# Side chains at the interface of a nanobody and a DUF4258 protein

The target is a DUF4258 domain-containing protein from Candidatus Aerophobetes bacterium Ae_b3a.

Target sequence: MTLVSPRLEYTMAFDFSRTTSFRLRAKLLRYVILGKKTWRHIIKERHRGHVQYNEKLIRETLQNPDSIRQSEDDLDVYFYIKKAEKYWVGPGISVTTKEFRYLIVVVEKNRRFIITMYTSPKIQGGKQIWP

Starting nanobody, numbered sequentially along the chain: EVQLQESGGGLVQAGGSLRLSCAASGRTRRRYFMGWFRQAPGKEREFVAEIFLLVGPTYYADSVKGRFTISRDNAKNTVYLQMNSLKPEDTAVYYCAAWRASPSDDTYWGQGTQVTVSS

In silico complex, binder last:
């Protein structure tokens, strides 16, 4: 198993050089789509220093989440949530301590499309729909 | 379609503060990001700050971290940029933007508001 190192210079986890999207297995929805534009937004130009993710952690969060919550403000949105103590890293967010954080993958249910992902020390709302 | 109207720009001395507002009208959806970009004369438009409207995570350009704060008031469909410790280098036209992370969705832009920081 390859663990994600907390470093400022990462090799990009998903390689979009030969595709514009990836289908990723996901609990409840069978699969979700990670698009190139979404990935660039998450990790590159404007947000690289805040959140760094590895491919394995993202796949685990979708396939084996700790919980899935449905947004009460937008019923077409699911939050896939996994405790991510070992995999969190990012400048400007304190992860030099050993406290855990949640990785939250935000999915549009009907189109099975990943909107974004982020880390948080707390789970922020929604109604748990799984388990 | 989303329409964006910026306000709050003006002239301010270095070290001062200013708060920009961006009111959204039309079909504002909670799955949108909203944010601020700026463009100084002769330069490319650059990212300043953004917020994801549904759950509120924020992101900032390194050049403004610790000085600028983006926030939202969902009841008023308005996003704010609080700009503190302003520097002459912050002088630019500030544009509000709204977008979704979707292959087909475009970015909506406001008309811009001028911020001038004098010594």
């Amino acid at each position: 198993m390859t663990l994600v190192s907390p470093r400022l210079e990462y090799t990009m986890a998903f390689d979009f050089s030969r595709t514009t999207s990836f289908r990723l297995r996901a609990k409840l929805l069978r699969y979700v789509i990670l698009g190139k534009k979404t990935w660039r937004h998450i990790i590159k130009e404007r947000h690289r220093g805040h959140v760094q993710y590895n491919e394995k952690l993202i796949r685990e969060t979708l396939q084996n989440p700790d919980s899935i919550r449905q947004s009460e403000d937008d019923l077409d949105v699911y939050f896939y949530i996994k405790k991510a103590e070992k995999y969190w890293v990012g400048p400007g967010i304190s992860v030099t301590t050993k406290e855990f954080r949640y990785l939250i993958v935000v999915v549009e249910k009907n189109r099975r499309f990943i909107i974004t992902m982020y880390t948080s020390p707390k789970i922020q709302g929604g109604k748990q729909i799984w388990p | 379609e989303v329409q964006l109207q910026e306000s709050g720009g003006g002239l301010v001395q270095a070290g001062g503060s200013l708060r920009l507002s961006c009111a959204a009208s039309g079909r504002t959806r909670r799955r949108y990001f909203m944010g601020w970009f700026r463009q100084a004369p002769g330069k490319e438009r650059e990212f300043v700050a953004e917020i994801f409207l549904l759950v509120g995570p924020t992101y900032y350009a390194d050049s403004v971290k610790g000085r600028f704060t983006i926030s939202r008031d969902n009841a008023k469909n308005t996003v704010y940029l609080q700009m503190n410790s302003l520097k002459p280098e912050d002088t630019a036209v500030y544009y509000c933007a709204a977008w979704r992370a979707s292959p087909s969705d475009d970015t909506y832009w406001g008309q811009g508001t001028q911020v001038t920081v004098s010594s």

All the structures and binding effects described here are predicted by computation, and none has been measured.

## CDR2 and CDR3 around the target's helices and strands

What does Y59D do in CDR2?

Prediction: The mutant binds far more weakly than the starting nanobody, which remains the working design. Y59 rests against the target's H47, whereas the aspartate mutant has no reliably modelled binding pose. Swapping a ring for a short, charged side chain may be the problem, but there are no new contacts to confirm it.

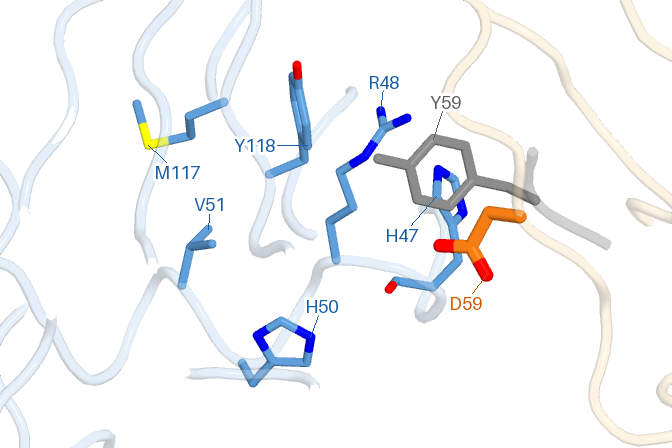
Y59D near the target's H47, R48 and Y118, with the old side chain in gray, the new one in orange and target residues in blue. The close-ups each come from a single predicted structure, whose polar contacts are dashed; some don't hold up in repeat predictions, and the text doesn't count them.

How does A101M fare in CDR3?

Prediction: It is helpful, and joins the working design. Alanine touches only the target's I115. Methionine keeps that contact and also reaches the target's helical residues K37, T38 and H41. Its long, flexible, nonpolar side chain probably fills space that alanine leaves empty.

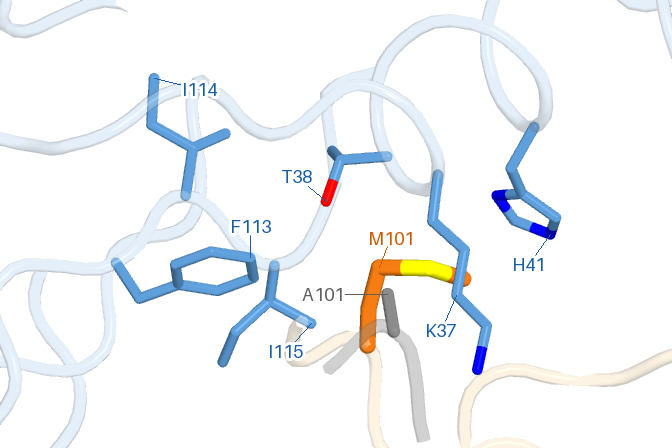
A101M with the target's K37, T38, H41 and I115.

What happens with L54R in CDR2?

Prediction: This mutant ranks worse and is set aside. Leucine lies against V77 and F79 on the target's strands, while arginine leaves them for a salt bridge with the target's D74. The binder's R31 loses its own bridges to the target's D74 and D76, and the binder's Y32 gains contacts. The new charge pair apparently does not repay the lost hydrophobic packing.

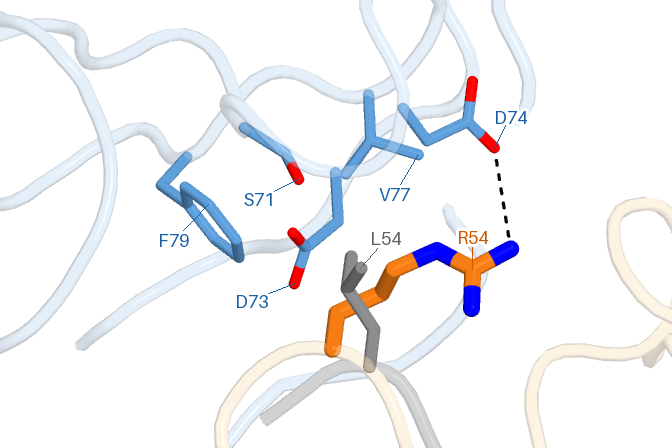
L54R with the target's D74, V77 and F79.

What about W99F and R100S together in CDR3?

Prediction: The pair ranks better, and both substitutions are kept. Neither ring at position 99 makes lasting contact with the target. R100 forms a salt bridge with the target's E108 but also sits near its positively charged R111. S100 instead makes a backbone hydrogen bond to the target's K37. Relief of charge repulsion may contribute, though neither substitution can be credited separately.

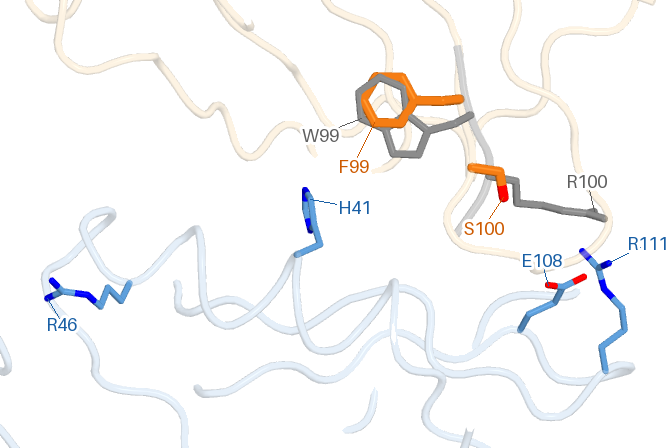
W99F and R100S with the target's H41, R46, E108 and R111.

## CDR1 and CDR2 along the strands

How does L54Y compare with the working design?

Prediction: Binding is much weaker, so leucine stays. In the working design, L54 touches the target's D73, V77 and F79. Tyrosine retains only F79 and adds a hydrogen bond to the backbone of the target's G126. The larger, flat ring probably cannot settle where the branched leucine does.

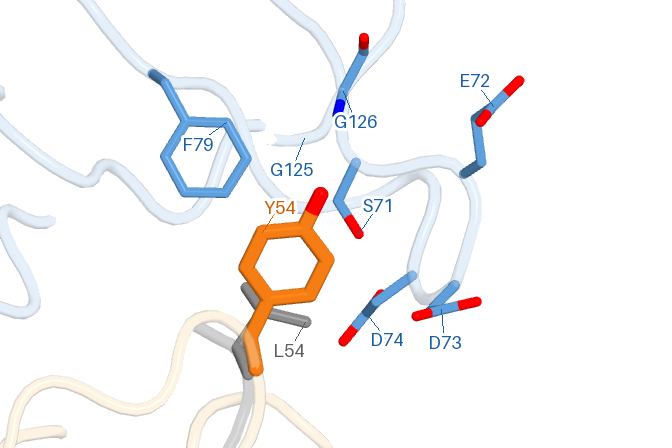
L54Y with the target's D73, F79 and G126.

What is the effect of F33S in CDR1?

Prediction: The substitution is very harmful and is dropped. Phenylalanine sits against the target's H41 and T116, and serine holds on to neither. The pose shifts, and the binder's R31, F52 and L54 lose contact with the target's I115, V106 and F79, respectively. This suggests that the ring helps seat the surrounding interface.

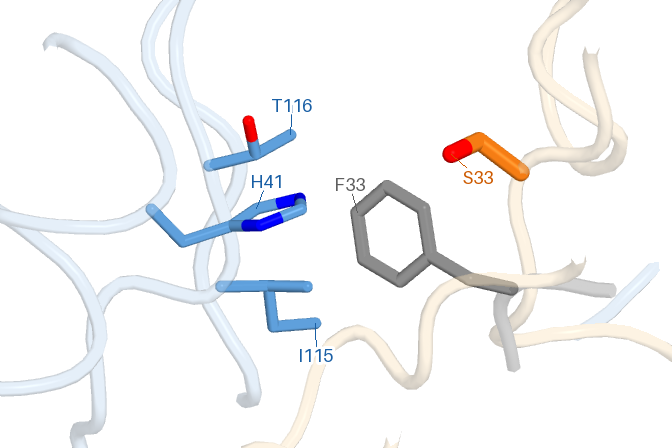
F33S with the target's H41, I115 and T116.

And R31Y, also in CDR1?

Prediction: It is roughly neutral, and the working design keeps arginine. R31 makes salt bridges with the target's D74, D76 and E108, though it is also near the target's R111. Tyrosine has no stable contact. The binder's neighbouring Y32 takes up the target's E108 and I115, which may compensate. Even several modelled salt bridges need not make a residue essential.

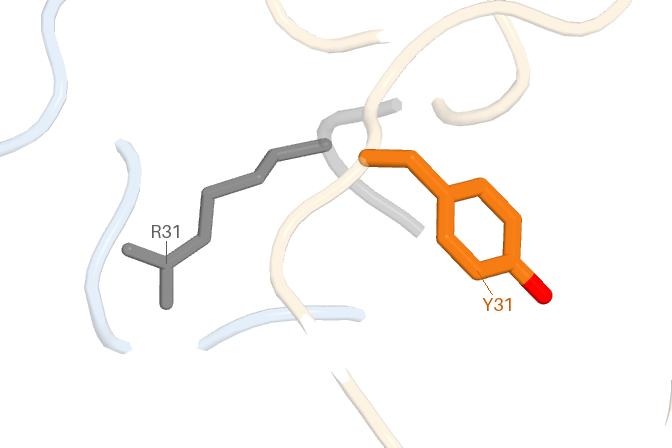
R31Y, with the old binder laid onto the new pose and no target residue close enough to be drawn.

What does P57I change in CDR2?

Prediction: The mutant binds more tightly and becomes the working design. Proline and isoleucine both lean on the target's Y118, so the contacts alone do not explain the gain. Isoleucine may cover the aromatic ring better, or give the binder's backbone more freedom.

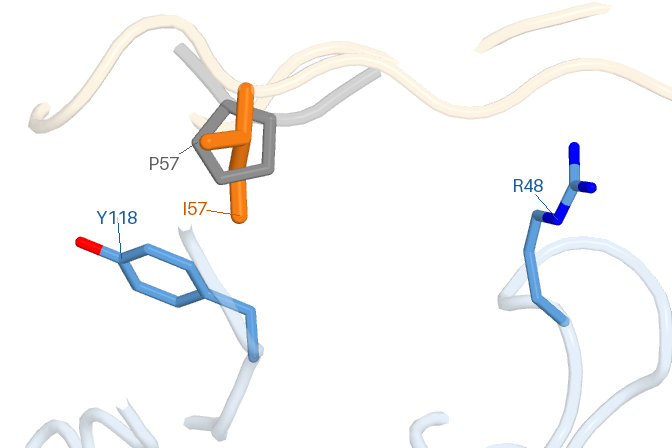
P57I with the target's R48 and Y118.

## The rim near the target's K37, H47 and R111

How does T107D affect CDR3?

Prediction: The ranking barely moves, and threonine stays. T107 has no persistent target contact, while aspartate forms a salt bridge with the target's K37. Meanwhile, the binder's R31 loses its bridges to the target's D74 and D76. These changes may cancel, or an exposed charge pair may simply be worth little in water.

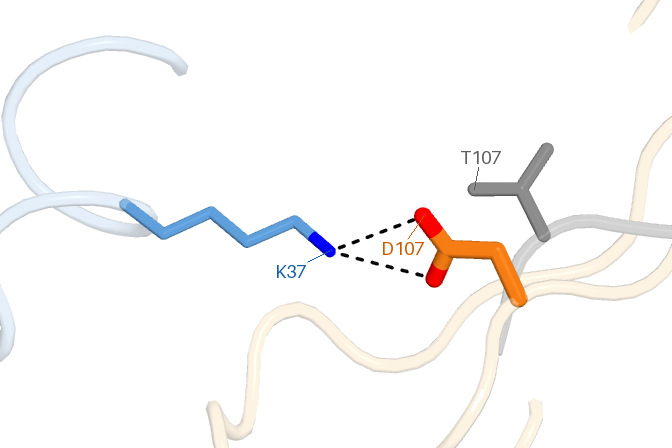
T107D with the target's K37.

What comes of combining Y59H in CDR2 with D105Q in CDR3?

Prediction: Together they are harmless but bring no gain, so neither is kept. Y59 now touches the target's R46 and H47, and histidine loses both contacts. Position 105 only grazes the target's K37 with either side chain. Because this pair is tolerated, losing the H47 contact seems insufficient to explain Y59D. Aspartate's charge or lack of a ring may matter more.

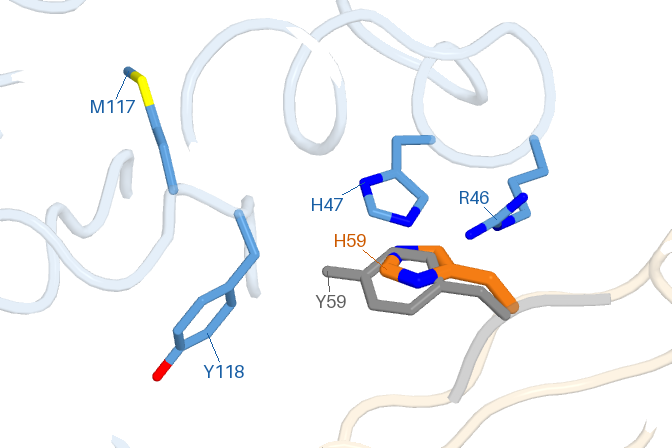
Y59H with the target's R46, H47 and Y118.

Where does S104D in CDR3 rank?

Prediction: It is about level with the working design and is not adopted. Neither serine nor aspartate engages the target consistently, so the added charge appears to have no partner.

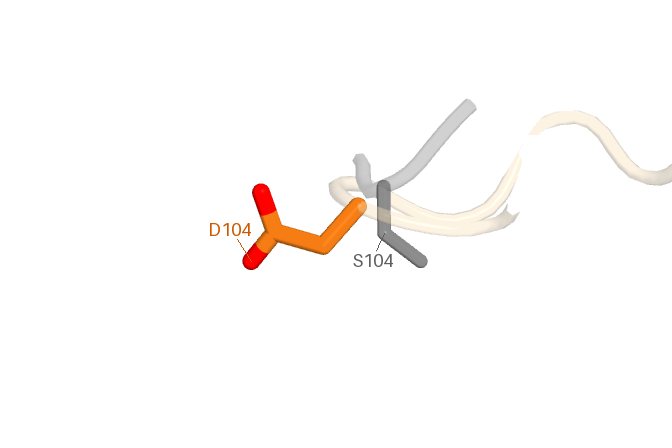
S104D, with no target residue close enough to be drawn.

What does S102Y do in the same loop?

Prediction: It ranks better and is carried forward. Serine hydrogen-bonds to the target's R111. Tyrosine lies against the target's R111 and F113, and makes a backbone hydrogen bond to its K37. An aromatic ring suits both arginine's flat, charged end and another ring. That packing plausibly outweighs losses elsewhere, including the contact between the binder's M101 and the target's I115.

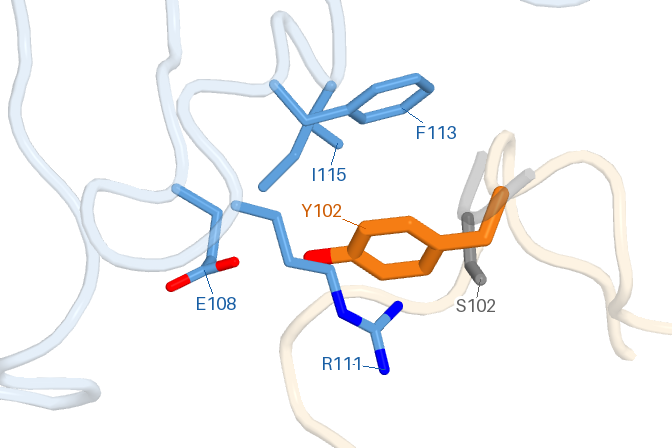
S102Y with the target's R111, F113 and I115.

## CDR1 and CDR2 between the helices and the acidic loop

How does F33Q fare?

Prediction: The mutant binds far more weakly, and phenylalanine stays. Glutamine gives up the packing against the target's H41 and T116 for a hydrogen bond to its R46. The binder's E50 also loses a hydrogen bond to the target's H47. As with serine, a polar side chain seems a poor replacement for the ring's broad nonpolar surface.

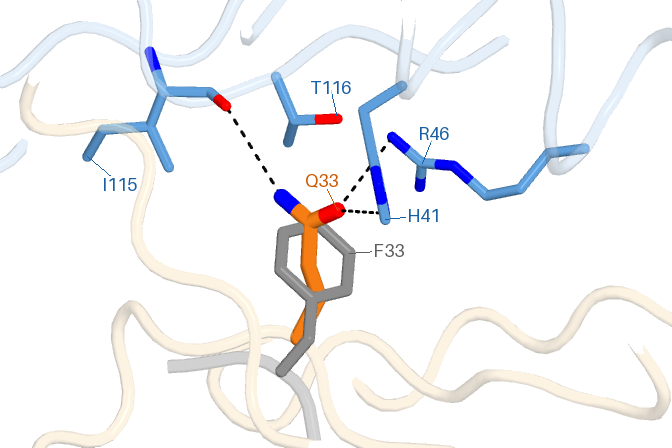
F33Q with the target's H41, R46 and T116.

What about R29K in CDR1?

Prediction: Binding is essentially unchanged, so the working design keeps R29. Arginine sits near the like-charged R111 of the target, and lysine makes no regular contact. The positive charge is retained, and any repulsion relieved appears too small to matter.

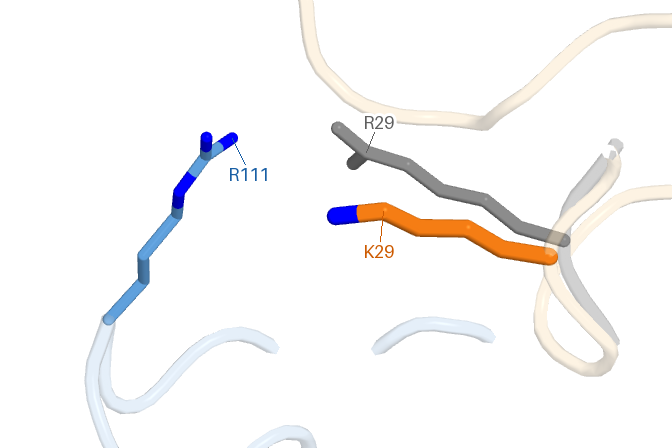
R29K with the target's R111.

What happens when R31E is paired with Y59F?

Prediction: This combination ranks far worse and is discarded. R31 forms salt bridges with the target's D74 and D76, whereas glutamate makes no lasting contact, and the pose shifts. F59 still touches the target's H47, as tyrosine does. Given that R31Y is tolerated, repulsion from the acidic patch is a likelier cause than the missing bridges, but a role for Y59F cannot be excluded.

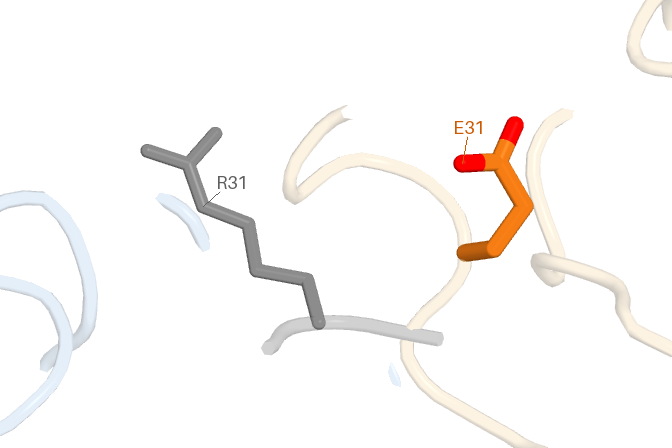
R31E, with the old binder laid onto the new pose and no target residue close enough to be drawn.

How does L54K compare?

Prediction: It is harmful, and leucine is retained. Lysine abandons the target's D73, V77 and F79 and touches only its D74. Like arginine and tyrosine, it loses V77, which suggests that this site suits a compact hydrophobic side chain despite the nearby aspartates.

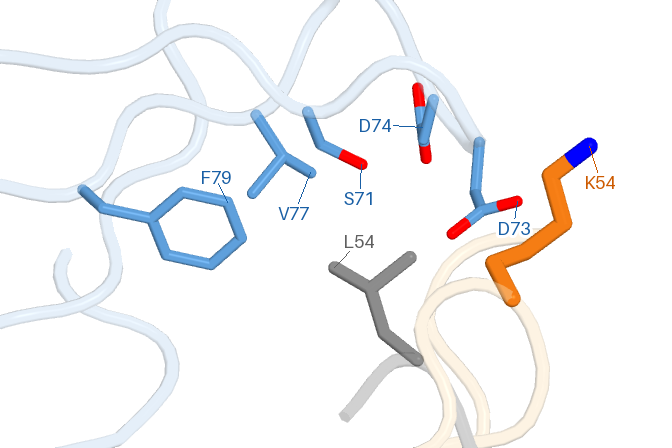
L54K with the target's D73, D74, V77 and F79.

## The whole interface

The best design carries P57I, W99F, R100S, A101M and S102Y. It is predicted to bind far more tightly than the starting nanobody, with a confidently modelled interface.

Final sequence: EVQLQESGGGLVQAGGSLRLSCAASGRTRRRYFMGWFRQAPGKEREFVAEIFLLVGITYYADSVKGRFTISRDNAKNTVYLQMNSLKPEDTAVYYCAAFSMYPSDDTYWGQGTQVTVSS

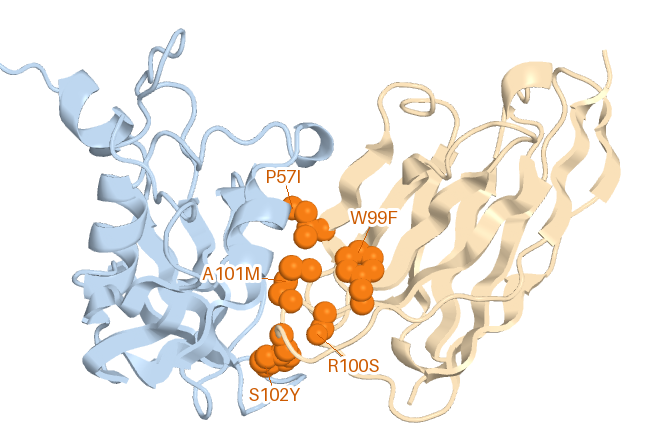
The final complex, with the target in pale blue, the binder in pale orange and the side chains that differ from the start as orange spheres.

The predictions favor a binder that covers the target's strands with hydrophobic side chains. The clearest requirements are the binder's aromatic F33 against the target's H41 and T116, and its compact L54 against the target's V77 and F79. Isoleucine at binder position 57 is preferred to proline beside the target's Y118. The binder's F52 and V55 extend this nonpolar surface, though neither was varied.

In CDR3, the predictions favor a long nonpolar residue at 101 to reach the target's K37, T38 and H41, and an aromatic ring at 102 against the target's R111 and F113. F99 and S100 are supported only as a pair.

Added charge at binder positions 104 and 107 brings no predicted benefit, and position 31 accepts tyrosine as well as arginine. The predictions argue against polar residues at 33, long basic residues or tyrosine at 54, aspartate at 59 and, less certainly, glutamate at 31 facing the target's acidic patch.